A binder for this site on a DUF3024 domain-containing protein from Flavobacteriaceae faced two chemical demands. It had to cover methionine and aromatic side chains spread over strands and loops, and it had to offer hydrogen bonds to the polar groups among them, which lose their water when buried. The structures here were modeled rather than measured, so every effect on binding should be read as a prediction.

Target: MQIDLVSKLTHDYLASRLAPNQKKEDQNIFFTYENQTLEIYSIMEGFDGTSVKFPNAKAKRIKSKGIWKVYCMGQSMKWELYKPHSEVKDINEFLKLIDKDKYTMFWS

Starting binder, a 118-residue nanobody: QVQLQESGGGLVQAGGSLRLSCAASAALSSPYLMGWYRQAPGKERAAAAAASSGGRTHAADSVKGRFTISRDNAKNTVYLQMNSLKPEDTAVYYCAAWNLKTGAFDYWGQGTQVTVSS

Numbering ran sequentially along each chain, with no antibody scheme. Each round edited the parent, the best binder up to that point.

Round 1 made S30→F + L33→Y in CDR1. S30 had hydrogen-bonded to the backbone of target W107 and touched target S108, while L33 lay against target M44 and F54. The predicted interface was worse than the parent's. F30 only packed against target W107, and Y33 kept target F54 but traded M44 for hydrogen bonds to N56 and the W107 backbone. The added bulk may have shifted the binder, though neither edit could be blamed separately.

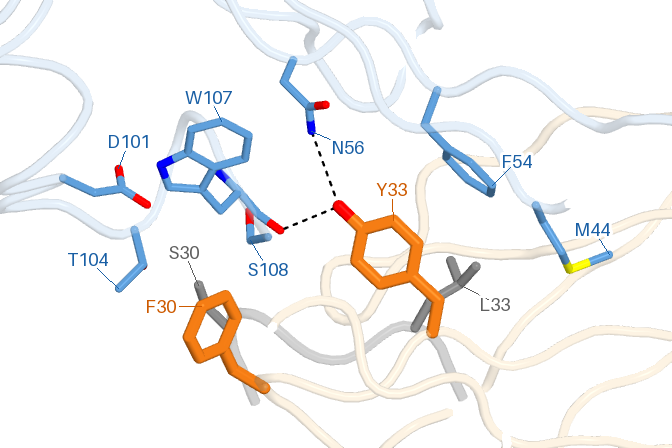
S30→F + L33→Y near target M44, F54 and W107, with old side chains gray, new ones orange and target residues blue. These views use one predicted model apiece and draw its polar contacts as dashes; some don't hold up in repeat predictions, and the text doesn't count them.

Round 2 made R56→Y in CDR2. The arginine had hydrogen-bonded to the target's N56 and P55 backbone and rested against its M73 and M77. The mutant was expected to bind less avidly than the parent. Y56 touched target F54 and M77 but formed neither hydrogen bond. A rigid ring probably could not match arginine's flexible stem and polar tip.

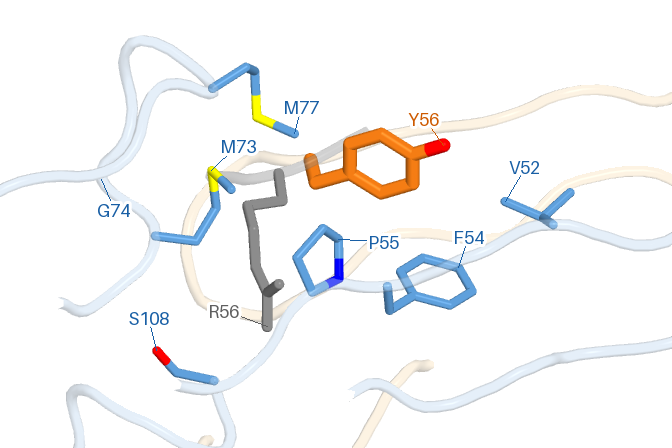
R56→Y beside target F54, P55, M73 and M77.

Round 3 made G103→Y in CDR3, where the glycine backbone had hydrogen-bonded to target N28. The variant's modeled binding fell far short of the parent's. No reliable placement emerged, so contacts could not be read. The ring may have lacked room so near the target.

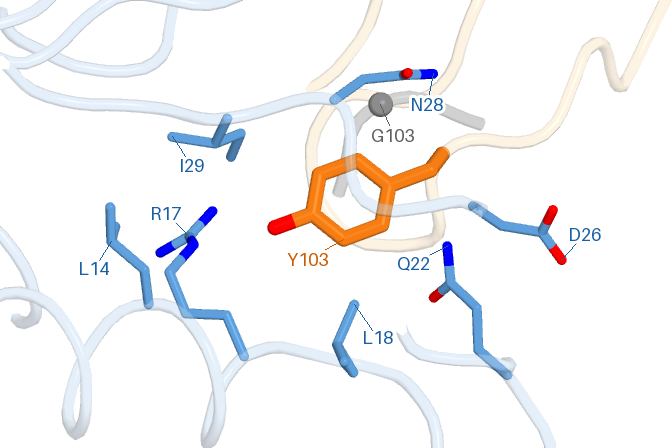
G103→Y with target R17, Q22, D26 and N28.

Round 4 made G103→S, putting a small polar side chain on the same partner of target N28. The computed interface was far worse than the parent's. S103 hydrogen-bonded to the target's N28 backbone, but binder K101 lost its backbone bond to target R17. The cost of even serine suggested that the loop needed glycine's small size or its unusual backbone angles.

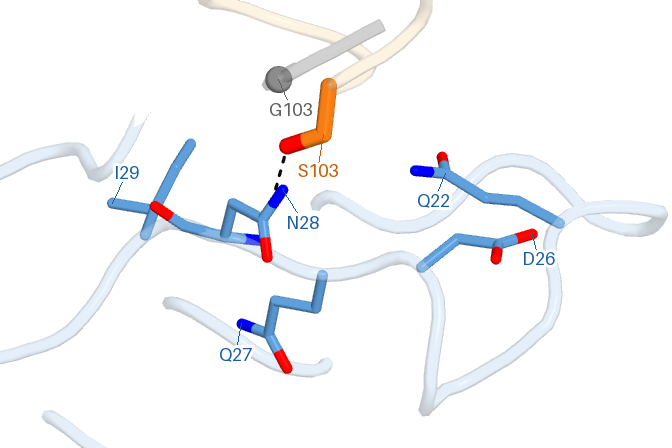
G103→S with target D26, Q27 and N28.

Round 5 made A59→Q + L100→V. A59 in CDR2 had only grazed target F47, whereas L100 in CDR3 lay against target F54 and W107 and bonded through its backbone to target S42. The mutant was predicted to bind less tightly than the parent. Q59 found no lasting partner. V100 made backbone hydrogen bonds to target N28 and S42 but lost both aromatic contacts, perhaps because valine was too short to reach.

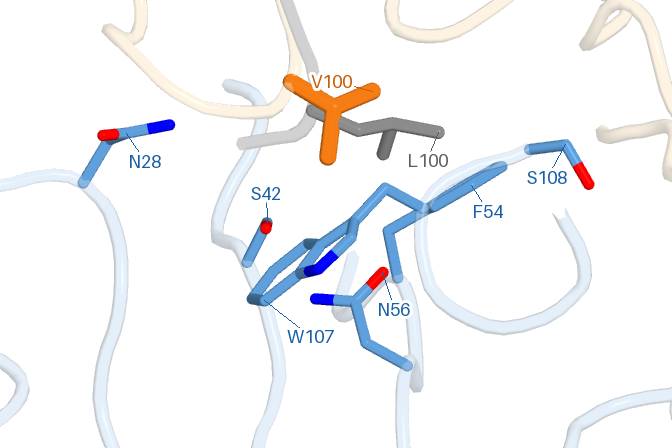
L100→V among target S42, F54 and W107.

Round 6 made L100→F + G103→S, changing the leucine on target F54 and W107 and the glycine bonded to target N28. In predicted binding, the variant greatly underperformed the parent. F100 packed against target S42, F54 and W107, while S103 touched target N28 and made a backbone bond to target Q22. G103→S had been very costly alone, so this said little about phenylalanine.

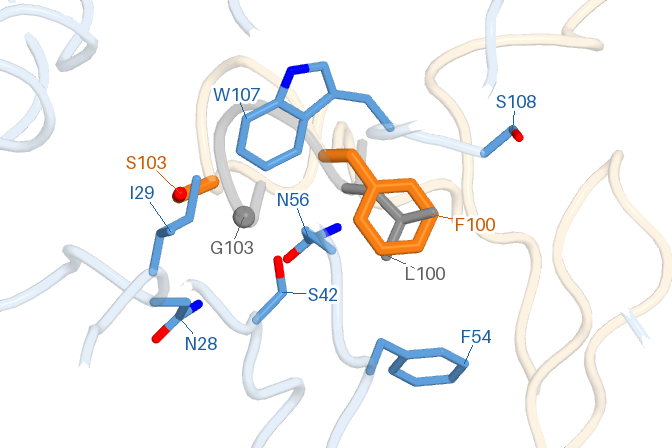
L100→F + G103→S near target N28, S42, F54 and W107.

Round 7 made R56→Y + G103→L, replacing the residues bonded to target P55 and N56 and to target N28, respectively. The modeled interface came out far worse than the parent's. The binder's position was too uncertain to assign contacts, but the result fitted the earlier losses at both positions.

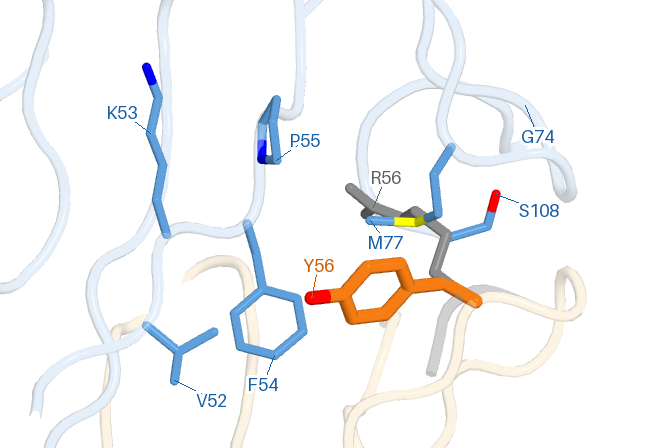
R56→Y near target F54, P55 and M77, with the variant laid onto the parent's pose.

Round 8 made G103→L alone, again at the backbone contact with target N28. The mutant was expected to bind far less avidly than the parent. It settled into no trustworthy arrangement on the target. Aromatic, polar and aliphatic replacements had all fared badly, suggesting that the trouble lay in having a side chain at all.

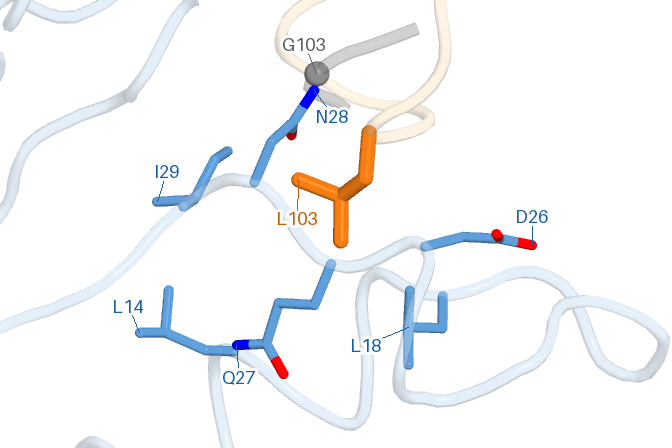
G103→L with target L18, D26, N28 and I29.

Round 9 made S30→M + L100→H. Both old residues had touched target W107, with S30 also reaching target S108 and L100 target S42 and F54. The variant's computed binding trailed the parent's by a wide margin. M30 lay against target W107 and S108 without a hydrogen bond. H100 packed against target W107 and bonded to its backbone but left target F54, and binder K101 lost its bond to target R17. A polar ring may have suited this largely nonpolar spot poorly, although the methionine could also have contributed.

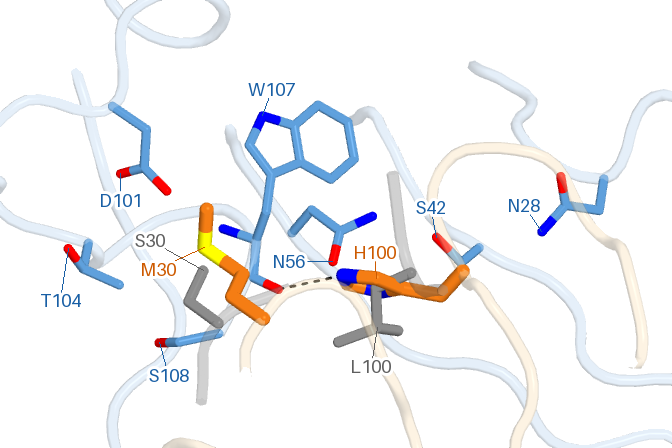
S30→M + L100→H near target N28, S42, W107 and S108.

Round 10 made S30→H + L100→I at the same two neighbors of target W107. The predicted interface was much poorer than the parent's. H30 held no stable contact, and I100 touched only target S42. Neither position now engaged the tryptophan, which plausibly accounted for some of the loss.

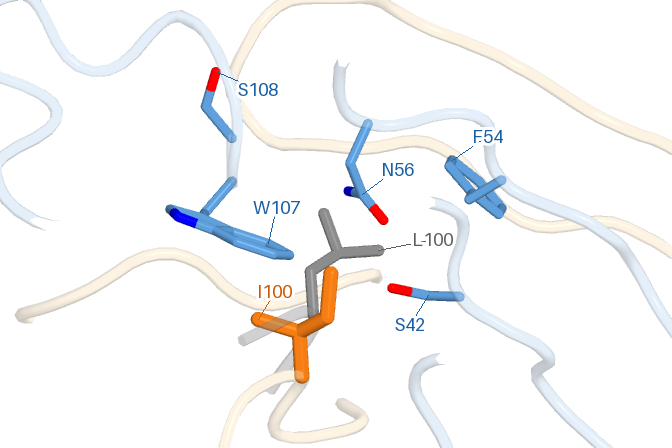
L100→I among target S42, F54 and W107.

Round 11 made W98→F in CDR3, where the tryptophan had covered target S42, I43 and M44. The mutant was expected to bind more avidly than the parent, and it became the new parent. F98 touched target N28, S42 and M44, and binder A50 reached target F54. The backbones of binder R45 and A47 gained hydrogen bonds to target F47 and T50. The smaller ring may have let the binder seat more closely, but those framework bonds had also appeared in losing variants and could not explain the gain alone.

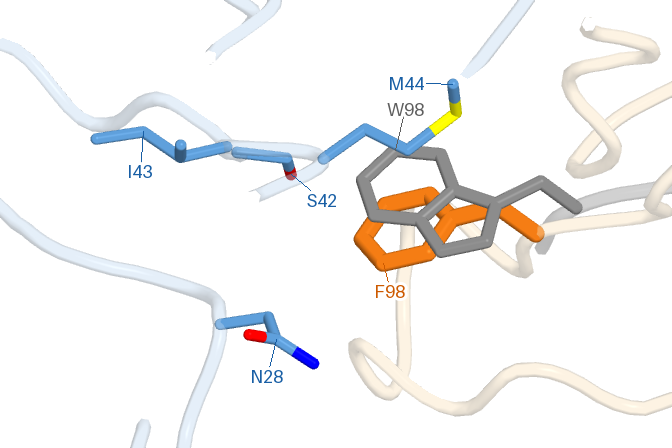
W98→F against target N28, S42, I43 and M44.

Round 12 made A59→S, at a residue with no persistent target contact in this parent. The variant's predicted binding roughly paralleled the parent's, and alanine was retained. Serine found no partner either, so the small change probably went unfelt at the interface.

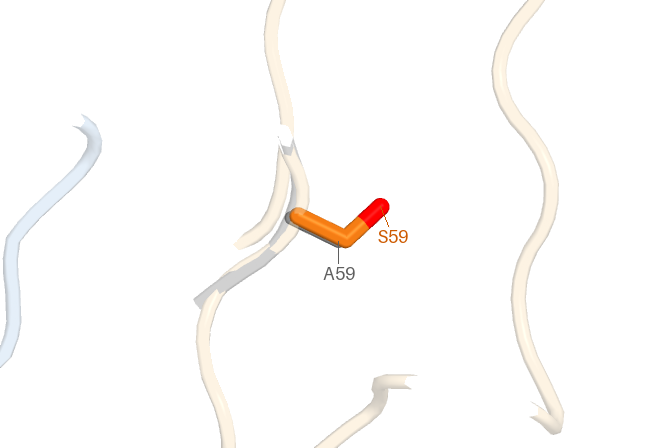
A59→S, with no target residue close enough to be drawn.

Round 13 made G54→V + R56→S in CDR2. G54 had brushed target Q75 and S108. R56 had packed against the target's F54, M73 and M77 and hydrogen-bonded to its P55, N56 and S108. The computed interface was far worse than the parent's. V54 made a backbone bond to target Q75, but S56 only skimmed the surface, and binder F98 and L100 lost contacts with target S42. Losing arginine's reach was a likely cause, though not separable from the valine.

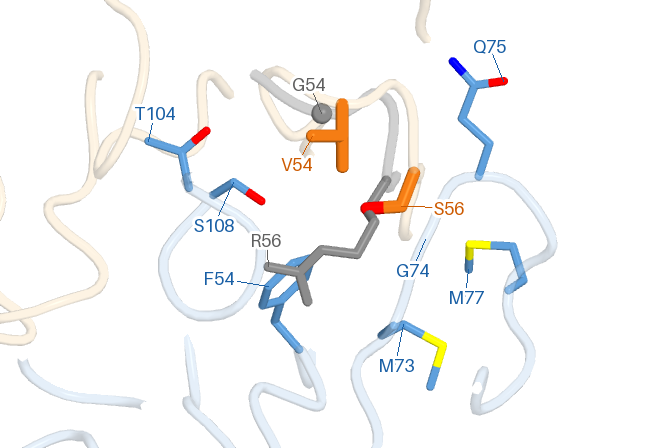
G54→V + R56→S near target F54, M73, Q75 and M77.

Round 14 made S30→P + G55→F. S30 had still bonded to the target's W107 backbone and touched its S108, while G55 in CDR2 scarcely met target Q75. The mutant was predicted to bind much more weakly than the parent. P30 lay against target T104 instead, and F55 against target G74 and Q75. Adding proline and removing glycine both restrict a backbone, so either could have distorted its loop.

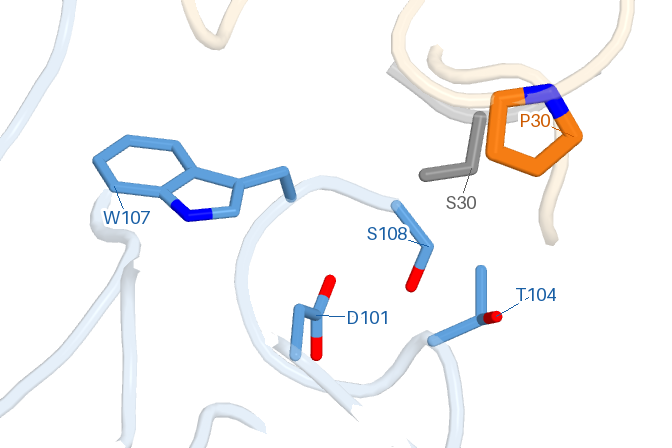
S30→P near target T104, W107 and S108.

Round 15 made P31→S + L100→M. P31 in CDR1 had grazed target W107, and L100 had packed against target F54 and W107, with a backbone bond to target S42. In modeled binding the variant outperformed the parent, and both edits were carried forward. S31 remained marginal, while M100 spread over target S42, W107 and S108 and made a backbone bond to target R17. The gain came even though binder S30 lost its contacts and R56 its bond to target N56. Flexible, unbranched methionine may have fitted better, or removing proline may have relaxed CDR1.

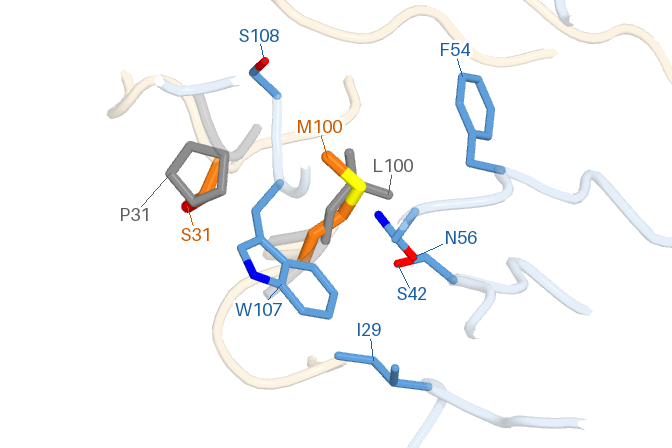
P31→S + L100→M near target S42, F54, W107 and S108.

Round 16 made G55→T + K101→D. G55 had lightly touched target Q75, and K101 in CDR3 had bonded through its backbone to target R17. The predicted interface was far worse than the parent's. T55 stayed peripheral and the new aspartate formed a salt bridge with target R17, but binder A47, A50 and S52 lost contacts with target T50, F54 and S108, respectively. The charge pair may have pulled the binder out of position, or threonine may have strained CDR2.

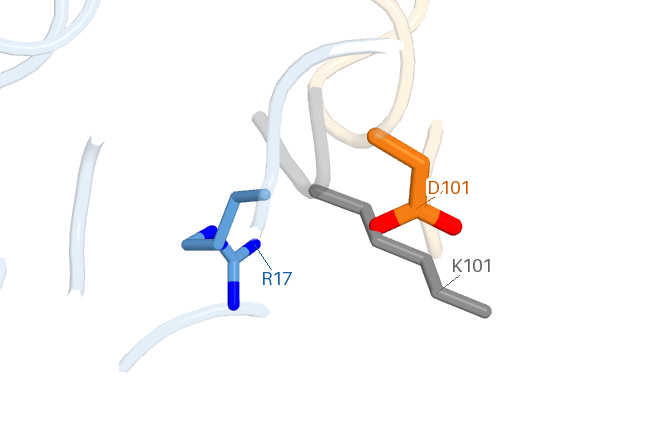
K101→D beside target R17.

Round 17 made H58→N + A104→R. H58 in CDR2 had lain along target V52, K53 and F54 and bonded to the K53 backbone, while A104 in CDR3 just reached target Q22. The mutant was expected to bind more avidly than the parent, and both edits were kept. N58 preserved that hydrogen bond and touched target V52, F54 and M77, and R104 packed against target Q22. Either the compact amide or the longer arginine could have supplied the gain.

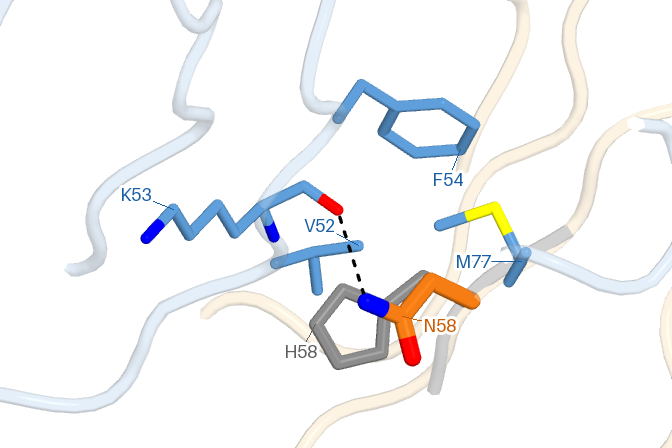
H58→N along target V52, K53, F54 and M77.

The best design overall carried P31→S + H58→N + W98→F + L100→M + A104→R. Its interface was modeled with confidence, and its predicted binding was far better than that of the starting nanobody.

Final binder: QVQLQESGGGLVQAGGSLRLSCAASAALSSSYLMGWYRQAPGKERAAAAAASSGGRTNAADSVKGRFTISRDNAKNTVYLQMNSLKPEDTAVYYCAAFNMKTGRFDYWGQGTQVTVSS

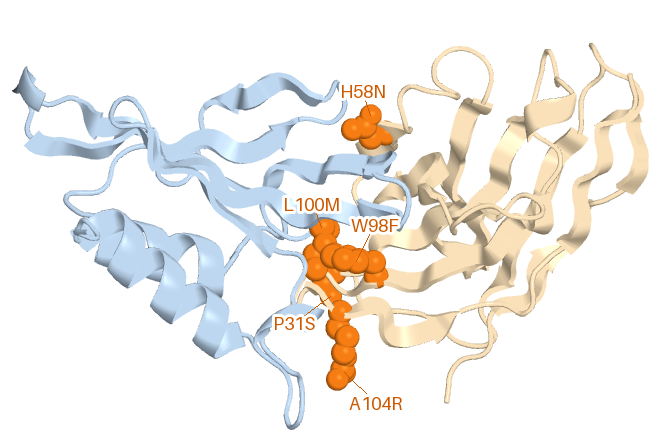
The whole final complex, with the target pale blue, the binder pale orange and side chains that differ from the start as orange spheres.

The predictions favored a binder that covered target M44 and F54 with nonpolar and aromatic side chains, here L33, Y37, A50, F98 and F105. Around that center, the binder's backbone supplied hydrogen bonds from R45, A47, G54, K101 and G103 to target F47, T50, S108, R17 and N28, respectively. Single edits gave the firmest preferences: phenylalanine over tryptophan at binder position 98, glycine at 103, and arginine over tyrosine at 56, where a long side chain could both pack and donate hydrogen bonds. Paired edits supported flexible methionine at 100 with serine at 31, and compact, polar asparagine at 58 with arginine at 104. Position 59 accepted alanine or serine.

Above all, the predictions argued against a side chain at binder position 103. With less certainty, because those edits came in pairs, they also disfavored bulk or proline at 30, replacing the glycines at 54 and 55, valine, isoleucine or histidine at 100, and a salt bridge at 101 gained at the expense of contacts elsewhere.